The target was a histidine kinase from Bacillota, possibly a single domain of it. Its site was largely helical, with hydrophobic side chains beside a more polar stretch.

Target sequence: MDVRMKIEQEIERKKKIIEDCKNMMERIPNHLRPSQETALEIYKRELEALEQELVKLENKNFMNK

Starting antibody Fv: VH: QVQLVQSGAEVKKPGASVKVSCKASGYTFTSYYINWMRQAPGQGLEWMGWIDPDDGETTYADKFQGRVTFTLDTSISTAYMELSRLRSDDTAVYYCARDGDNGVGFAYWGQGTLVTVSS VL: DVVMTQSPLSLPVTLGQPASISCRSSQSEYEYGLLPPFHWYLQKPGQSPQLLIYLTSQRASGVPDRFSGSGSGTDFTLKISRVEAEDVGVYYCMQDGPTSYTFGQGTKLEIK

Predicted structure:
Amino acid sequence: MDVRMKIEQEIERKKKIIEDCKNMMERIPNHLRPSQETALEIYKRELEALEQELVKLENKNFMNK
Amino acid sequence: QVQLVQSGAEVKKPGASVKVSCKASGYTFTSYYINWMRQAPGQGLEWMGWIDPDDGETTYADKFQGRVTFTLDTSISTAYMELSRLRSDDTAVYYCARDGDNGVGFAYWGQGTLVTVSS
Amino acid sequence: DVVMTQSPLSLPVTLGQPASISCRSSQSEYEYGLLPPFHWYLQKPGQSPQLLIYLTSQRASGVPDRFSGSGSGTDFTLKISRVEAEDVGVYYCMQDGPTSYTFGQGTKLEIK
């Protein structure tokens, strides 16, 4: 599996996890909610970084042409 | 600076009770849960439960249900753990801990209180 | 009724070499809508435990970058890229659950 495909798979996995967490947030026990809100922000930041890496790979391919 | 300072070591006989204190400083006491753990000599960490200092709500691990009680004195920013009907296998270091500032993990721990149960 | 299983339980390591500790949960908390709530603690000899890694991969304040965490589902790993003498102690994983918190049984790291 090449690097681009690995990044794409990880992006899709994180998108699904983020969406599931958003849909379940109101059902999370109150004592866990602050920690889960922190976790959600971390996952969003990691997703953004992966998306930036994918753009860099696409830009490298374009520039080599 | 967040600090949790626990009461001193205790020696108890089987059948007695022990009450360990945990005095908090450096933060708003009612804003974070207090968790209690213990560690028998040479053994791993064991979670005993938590108390919410905001409303006094508690949860006890199943193993300790019916023998442990968590209480508070918010006027002195202090949490208490009382364990009754002590047995020799209750000999352990008892810890209080608070969540991290972001609500994640146990970032602040007391120094531990050794409770020895012997005849 | 979550069980956390650490491997190995005893880890003798040569100074400067890498170390890896695994933690497996009997039940994924992701199914309860919880983002992976796995944390790692180090208890140095004679000390209280200290938070090392939170939420799988995030280093707590003051933790050197030779420590890293990873994992997903039920399988989580702590890695030390180069073991130093100050890393000696017992490492515990922990999982937050909806009604309880569960520690692994501990991994004792020693310098051989």
């Amino acid at each position: 599996m090449d690097v681009r495909m690995k990044i794409e798979q990880e992006i899709e996995r994180k998108k699904k996890i983020i969406e599931d967490c958003k849909n379940m947030m109101e059902r999370i026990p109150n004592h866990l909610r602050p920690s889960q809100e922190t976790a959600l922000e971390i996952y969003k930041r990691e997703l953004e970084a992966l998306e930036q890496e994918l753009v860099k790979l696409e830009n490298k391919n374009f520039m080599n042409k | 600076q967040v600090q949790l300072v626990q009461s001193g070591a205790e020696v108890k006989k089987p059948g007695a009770s022990v009450k360990v204190s945990c005095k908090a400083s450096g933060y708003t006491f009612t804003s974070y849960y207090i968790n209690w753990m213990r560690q028998a000599p040479g053994q791993g960490l064991e979670w005993m439960g938590w108390i919410d200092p905001d409303d006094g709500e508690t949860t006890y691990a199943d193993k300790f249900q019916g023998r442990v009680t968590f209480t508070l004195d918010t006027s002195i920013s202090t949490a208490y753990m009382e364990l009754s009907r002590l047995r020799s296998d209750d000999t352990a270091v008892y810890y209080c801990a608070r969540d991290g500032d972001n609500g994640v993990g146990f970032a602040y721990w007391g120094q531990g209180t050794l409770v020895t149960v012997s005849s | 009724d979550v069980v956390m299983t650490q491997s190995p339980l005893s880890l003798p390591v040569t100074l400067g070499q890498p170390a890896s500790i695994s933690c497996r949960s009997s039940q994924s908390e992701y199914e309860y809508g919880l983002l992976p709530p796995f944390h790692w603690y180090l208890q140095k000899p004679g000390q209280s435990p200290q938070l090392l890694i939170y939420l799988t991969s995030q280093r707590a304040s003051g933790v050197p970058d030779r420590f890293s965490g990873s994992g997903s589902g039920t399988d989580f790993t702590l890695k030390i890229s180069r073991v130093e003498a100050e890393d000696v102690g017992v490492y515990y994983c922990m999982q937050d659950g909806p009604t309880s918190y569960t520690f692994g049984q501990g991994t004792k790291l020693e310098i051989k």

All structures and binding outcomes here were computed, and none was measured. H: and L: mark the antibody's heavy and light chains, each numbered sequentially; unprefixed residues belong to the target.

Initially, L:L35 in CDR-L1 lay against C21, A39, L40 and Y43, CDR-H3 met S35 and T38, and H:Y33 and H:W50 contacted H31. Each mutant was built on the best design so far, the template.

## Mutant 1

With H:N102H and L:L35K, predicted binding suffered. H:N102 in CDR-H3 had made a backbone hydrogen bond to T38, and L:L35 one to Q36. The mutant could not be placed reliably, but burying lysine's charge in leucine's hydrophobic surroundings was plausibly costly.

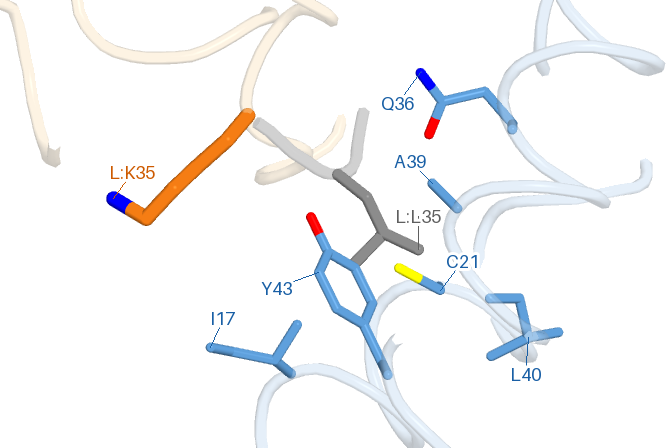
L:L35K near C21, A39, L40 and Y43, with the old side chain gray, the new one orange and target residues blue. In every panel, a dashed line is a polar contact in that particular model; only those that persist from model to model count as bonds in the text.

## Mutant 2

Provided L:L35V and L:Q58W were present, the antibody's hold was expected to loosen. Valine might have fitted leucine's patch poorly, or tryptophan crowded I42, where L:Q58 of CDR-L2 had rested. No dependable model distinguished these possibilities.

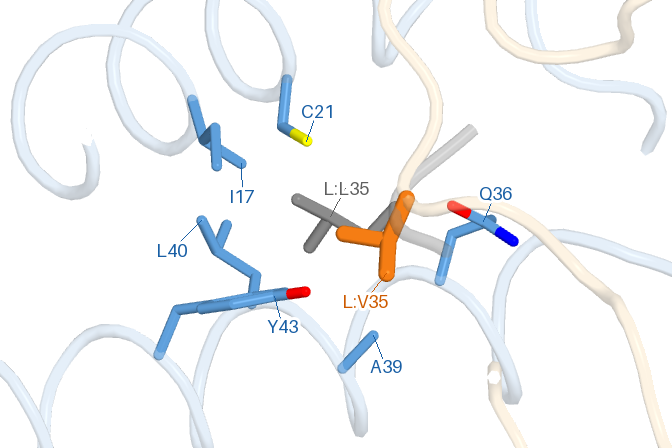
L:L35V beside C21, A39, L40 and Y43.

## Mutant 3

For H:W50L with L:L55Y, the computed verdict was unfavorable. CDR-H2 lost an aromatic partner for H31, while a bulkier ring replaced the CDR-L2 leucine against T38 and A39. Either could have spoiled the fit, though the new contacts were uncertain.

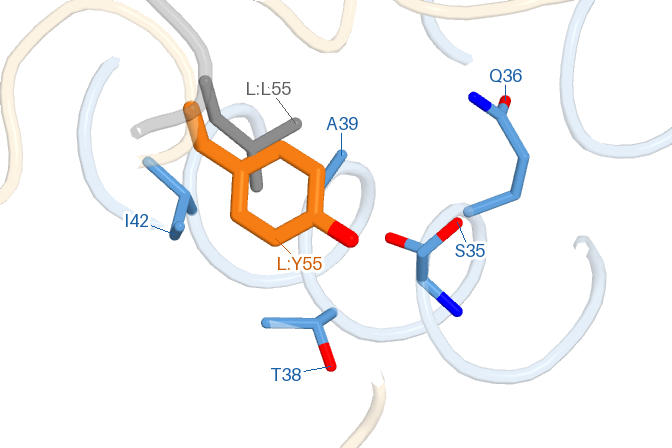
L:L55Y near T38, A39 and I42.

## Mutant 4

As for H:W50Y and L:Y101F, modelled binding weakened. The original rings had contacted H31 and L32, respectively. Although no trustworthy arrangement emerged, keeping both positions aromatic was apparently insufficient.

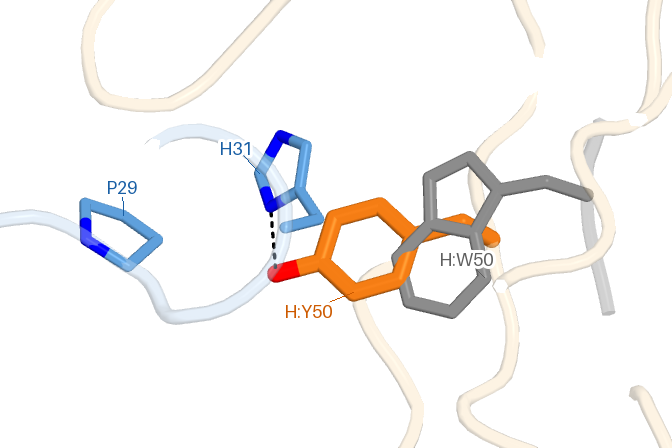
H:W50Y beside P29 and H31.

## Mutant 5

With H:D99E and L:P37L in place, the hold was predicted to tighten. L:L37 reached S35, whereas proline had made no steady contact; neither acid at H:99 engaged the target consistently. L:Y101 gained H31, and L:L34 lost L32. The added packing may have helped, although leucine was never tested alone. This became the template.

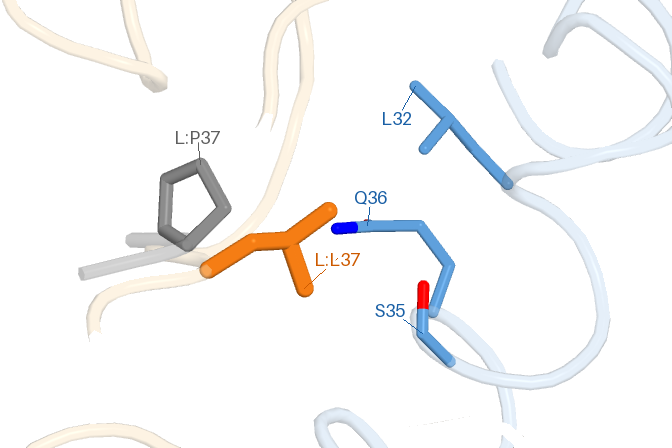
L:P37L near L32, S35 and Q36.

## Mutant 6

The pair L:G33L and L:L35P was computed to be detrimental. L:G33 had only grazed M24, while L:L35 had occupied the hydrophobic patch. Removing a flexible glycine while adding a nearby proline may have distorted CDR-L1, but the bound geometry remained unresolved.

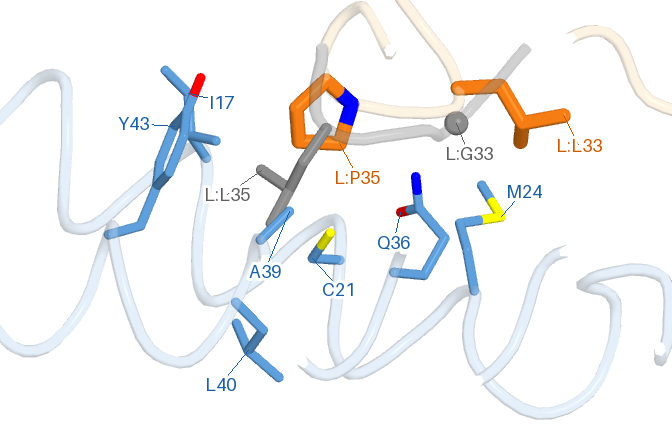
L:G33L and L:L35P near C21, M24, A39 and Y43.

## Mutant 7

In the case of L:Y30S and L:E31Y, predicted binding declined. L:Y30 had lain against I17 and D20, hydrogen bonding to the latter; L:E31 had no steady partner. Serine probably lacked tyrosine's reach, though no reliable complex confirmed this.

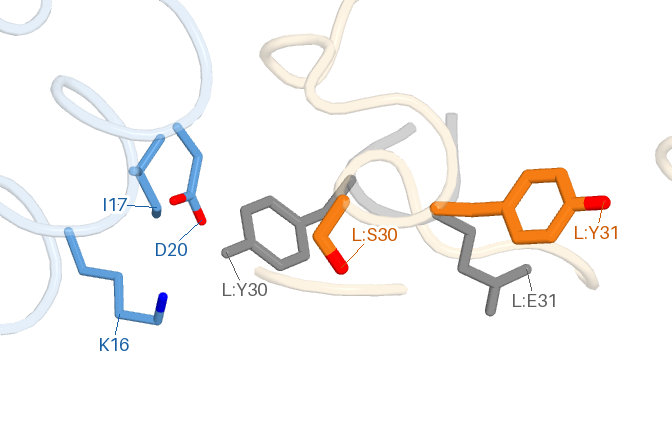
L:Y30S and L:E31Y beside K16, I17 and D20.

## Mutant 8

Given H:G103L and L:G97H, the grip was expected to slacken. H:G103 had skimmed P34 and S35, and L:G97 had brushed H31 and L32. The mutant's placement was uncertain; larger side chains may have crowded the interface or altered the CDR3 backbones.

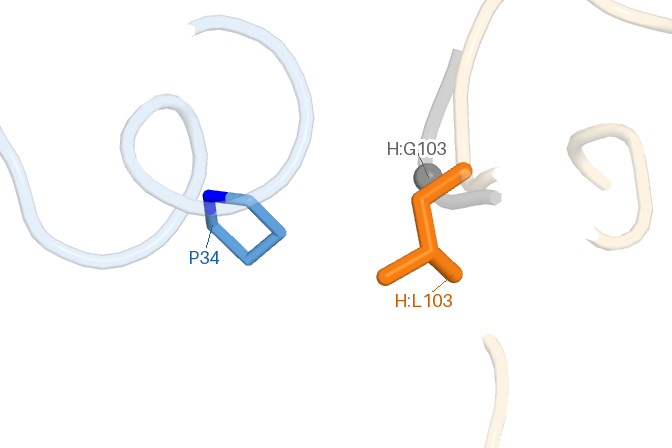
H:G103L next to P34.

## Mutant 9

On L:Y30H with L:Y101R, the prediction was unfavorable. Histidine offered a smaller ring where tyrosine had met I17 and D20, and arginine put a flexible, charged chain where a ring had met H31 and L32. Lost packing was a reasonable inference, without a convincing model to check it.

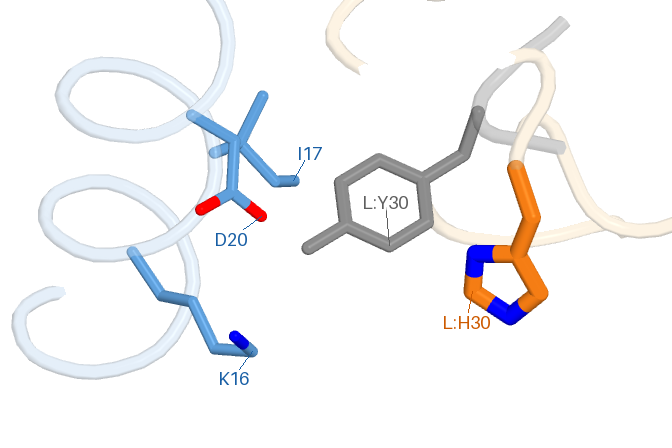
L:Y30H near K16, I17 and D20.

## Mutant 10

With L:L34N and L:L55R, predicted binding suffered severely. L:L34 had contacted I28 and Q36, and L:L55 had covered T38 and A39. No credible arrangement emerged, but an amide and a charged group were probably poor substitutes for those nonpolar surfaces.

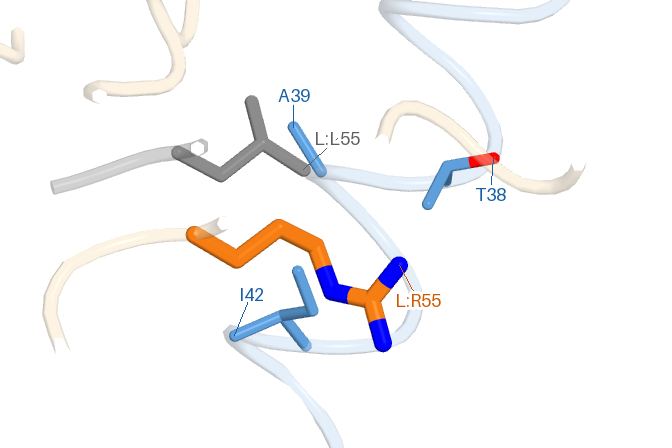
L:L55R beside T38, A39 and I42.

## Mutant 11

Provided L:Y32L and L:D96P were present, the modelled hold tightened. L:32 made no steady contact before or after, and L:96 still only grazed the target's L32. Neighboring L:G97, however, gained a backbone hydrogen bond to H31. Proline may have settled CDR-L3 into a suitable shape, though the credit belonged to the pair, which joined the template.

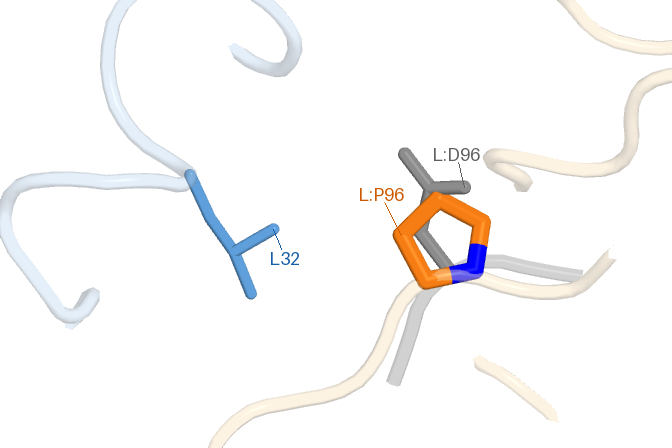
L:D96P next to the target's L32.

## Mutant 12

For L:E31S with L:L35P, the computed verdict was strongly beneficial. Proline kept C21, A39, Y43 and the backbone hydrogen bond to Q36, exchanging L40 for I17. L:31 still had no steady partner. Around them, L:L34 traded I28 for C21, L:L37 gained Q36 and L:L55 gained I42, while L:Y30 lost its hydrogen bond to D20.

CDR-L1 appeared to have reseated. The same proline had fared worse alongside L:G33L on an earlier template, suggesting that its surroundings mattered. Both new mutations were carried forward.

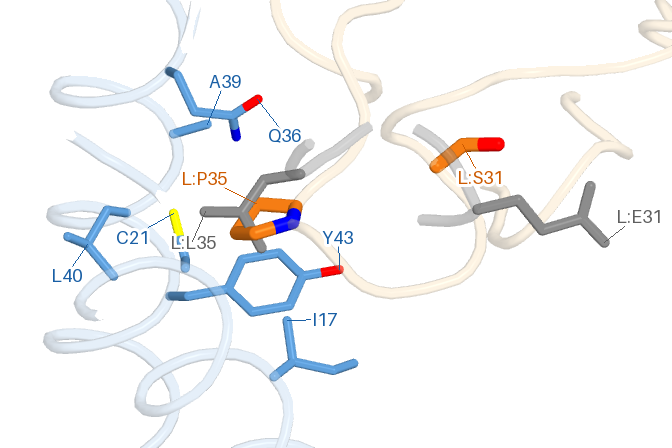
L:L35P and L:E31S with I17, C21, Q36, A39 and Y43.

## Mutant 13

As for L:Y30L and L:P35I, predicted binding weakened. L:L30 reached I17, whereas tyrosine had by then only brushed P29. Isoleucine restored the original leucine's contacts, taking L40 instead of I17, and L:L34 returned from C21 to I28. L:P36 lost Y43 and L:L37 lost L32, suggesting a poorer fit across the loop.

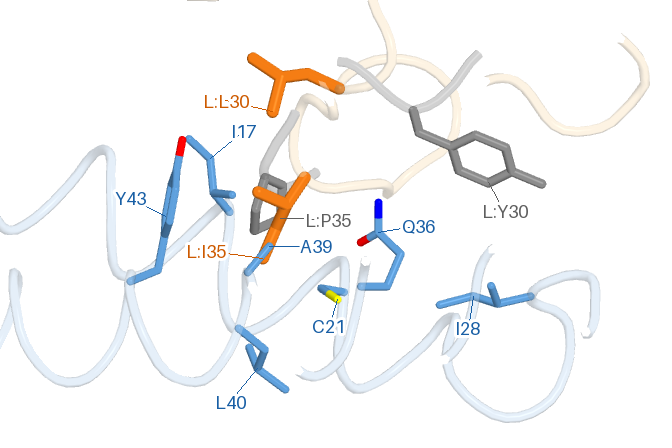
L:P35I and L:Y30L with I17, C21, I28, L40 and Y43.

## Mutant 14

Once H:Y33Q and L:P96Q were introduced, the hold was predicted to loosen greatly. H:Q33 merely grazed H31, where the CDR-H1 tyrosine had packed, and L:96 shifted its glancing contact from L32 to S35. Although H:N102 gained packing against T38, H:V104 lost it, and L:P35 lost both I17 and its hydrogen bond to Q36. The disturbance seemed to spread well beyond the mutations.

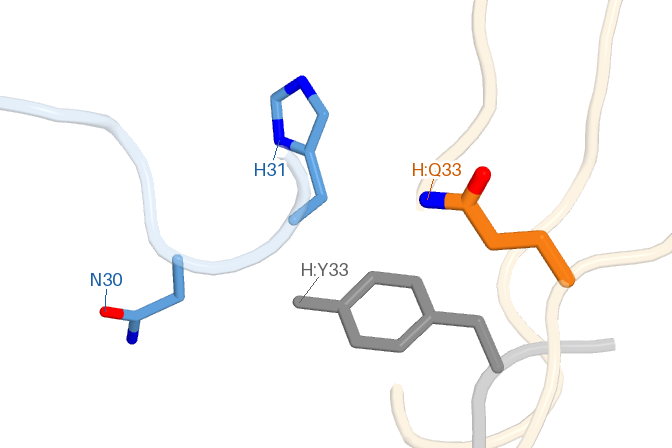
H:Y33Q beside N30 and H31.

## Mutant 15

The H:G103Q and L:Y101L combination was computed to be detrimental. Glutamine lay against P34 but lacked glycine's backbone hydrogen bond to S35, and L:L101 lost tyrosine's contact with H31. L:P36 also lost Y43. New packing between L:P96 and L32 apparently did not compensate.

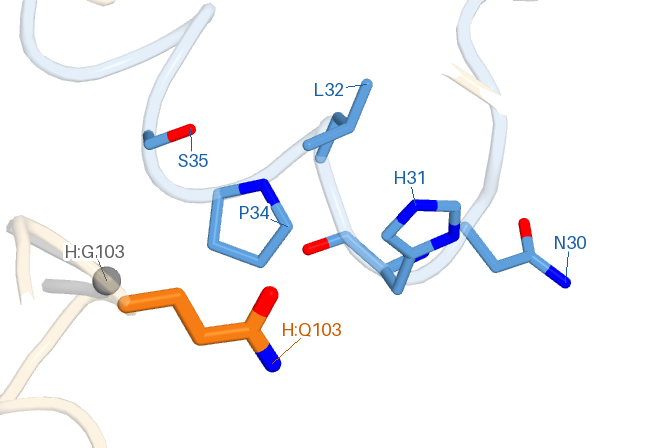
H:G103Q near H31, L32, P34 and S35.

## The resulting design

Mutant 12 was the best overall, carrying H:D99E, L:E31S, L:Y32L, L:L35P, L:P37L and L:D96P. Its predicted binding was far better than the starting antibody's, with moderate confidence in the interface.

Final sequence: VH: QVQLVQSGAEVKKPGASVKVSCKASGYTFTSYYINWMRQAPGQGLEWMGWIDPDDGETTYADKFQGRVTFTLDTSISTAYMELSRLRSDDTAVYYCAREGDNGVGFAYWGQGTLVTVSS VL: DVVMTQSPLSLPVTLGQPASISCRSSQSEYSLGLPPLFHWYLQKPGQSPQLLIYLTSQRASGVPDRFSGSGSGTDFTLKISRVEAEDVGVYYCMQPGPTSYTFGQGTKLEIK

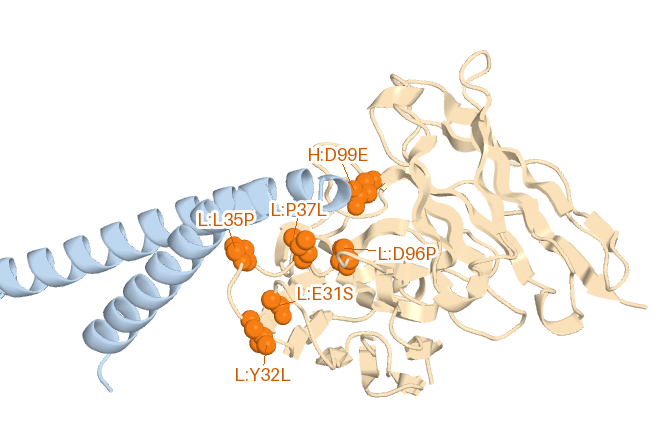
The final complex, with the target pale blue, the antibody pale orange and side chains differing from the start as orange spheres.

## What the target wanted

The predictions favored a nonpolar CDR-L1 stretch: leucine at L:34 against C21 and M24, proline at L:35 among I17, C21, A39 and Y43, proline at L:36 against Y43, and leucine at L:37 across L32, S35 and Q36. L:L55, L:Q58 and H:V104 together covered T38, A39 and I42. H31 was best served by the aromatic rings of H:Y33, H:W50 and L:Y101. Backbone hydrogen bonds joined L:G97 to H31, H:G103 to S35, L:P35 to Q36 and H:N102 to T38.

They disfavored positive charge at L:35, L:55 or L:101, a polar residue at L:34, replacing the rings around H31, and bulk in place of the glycines at L:33, L:97 and H:103. Because every mutant carried two mutations, these preferences for individual positions remained inferences.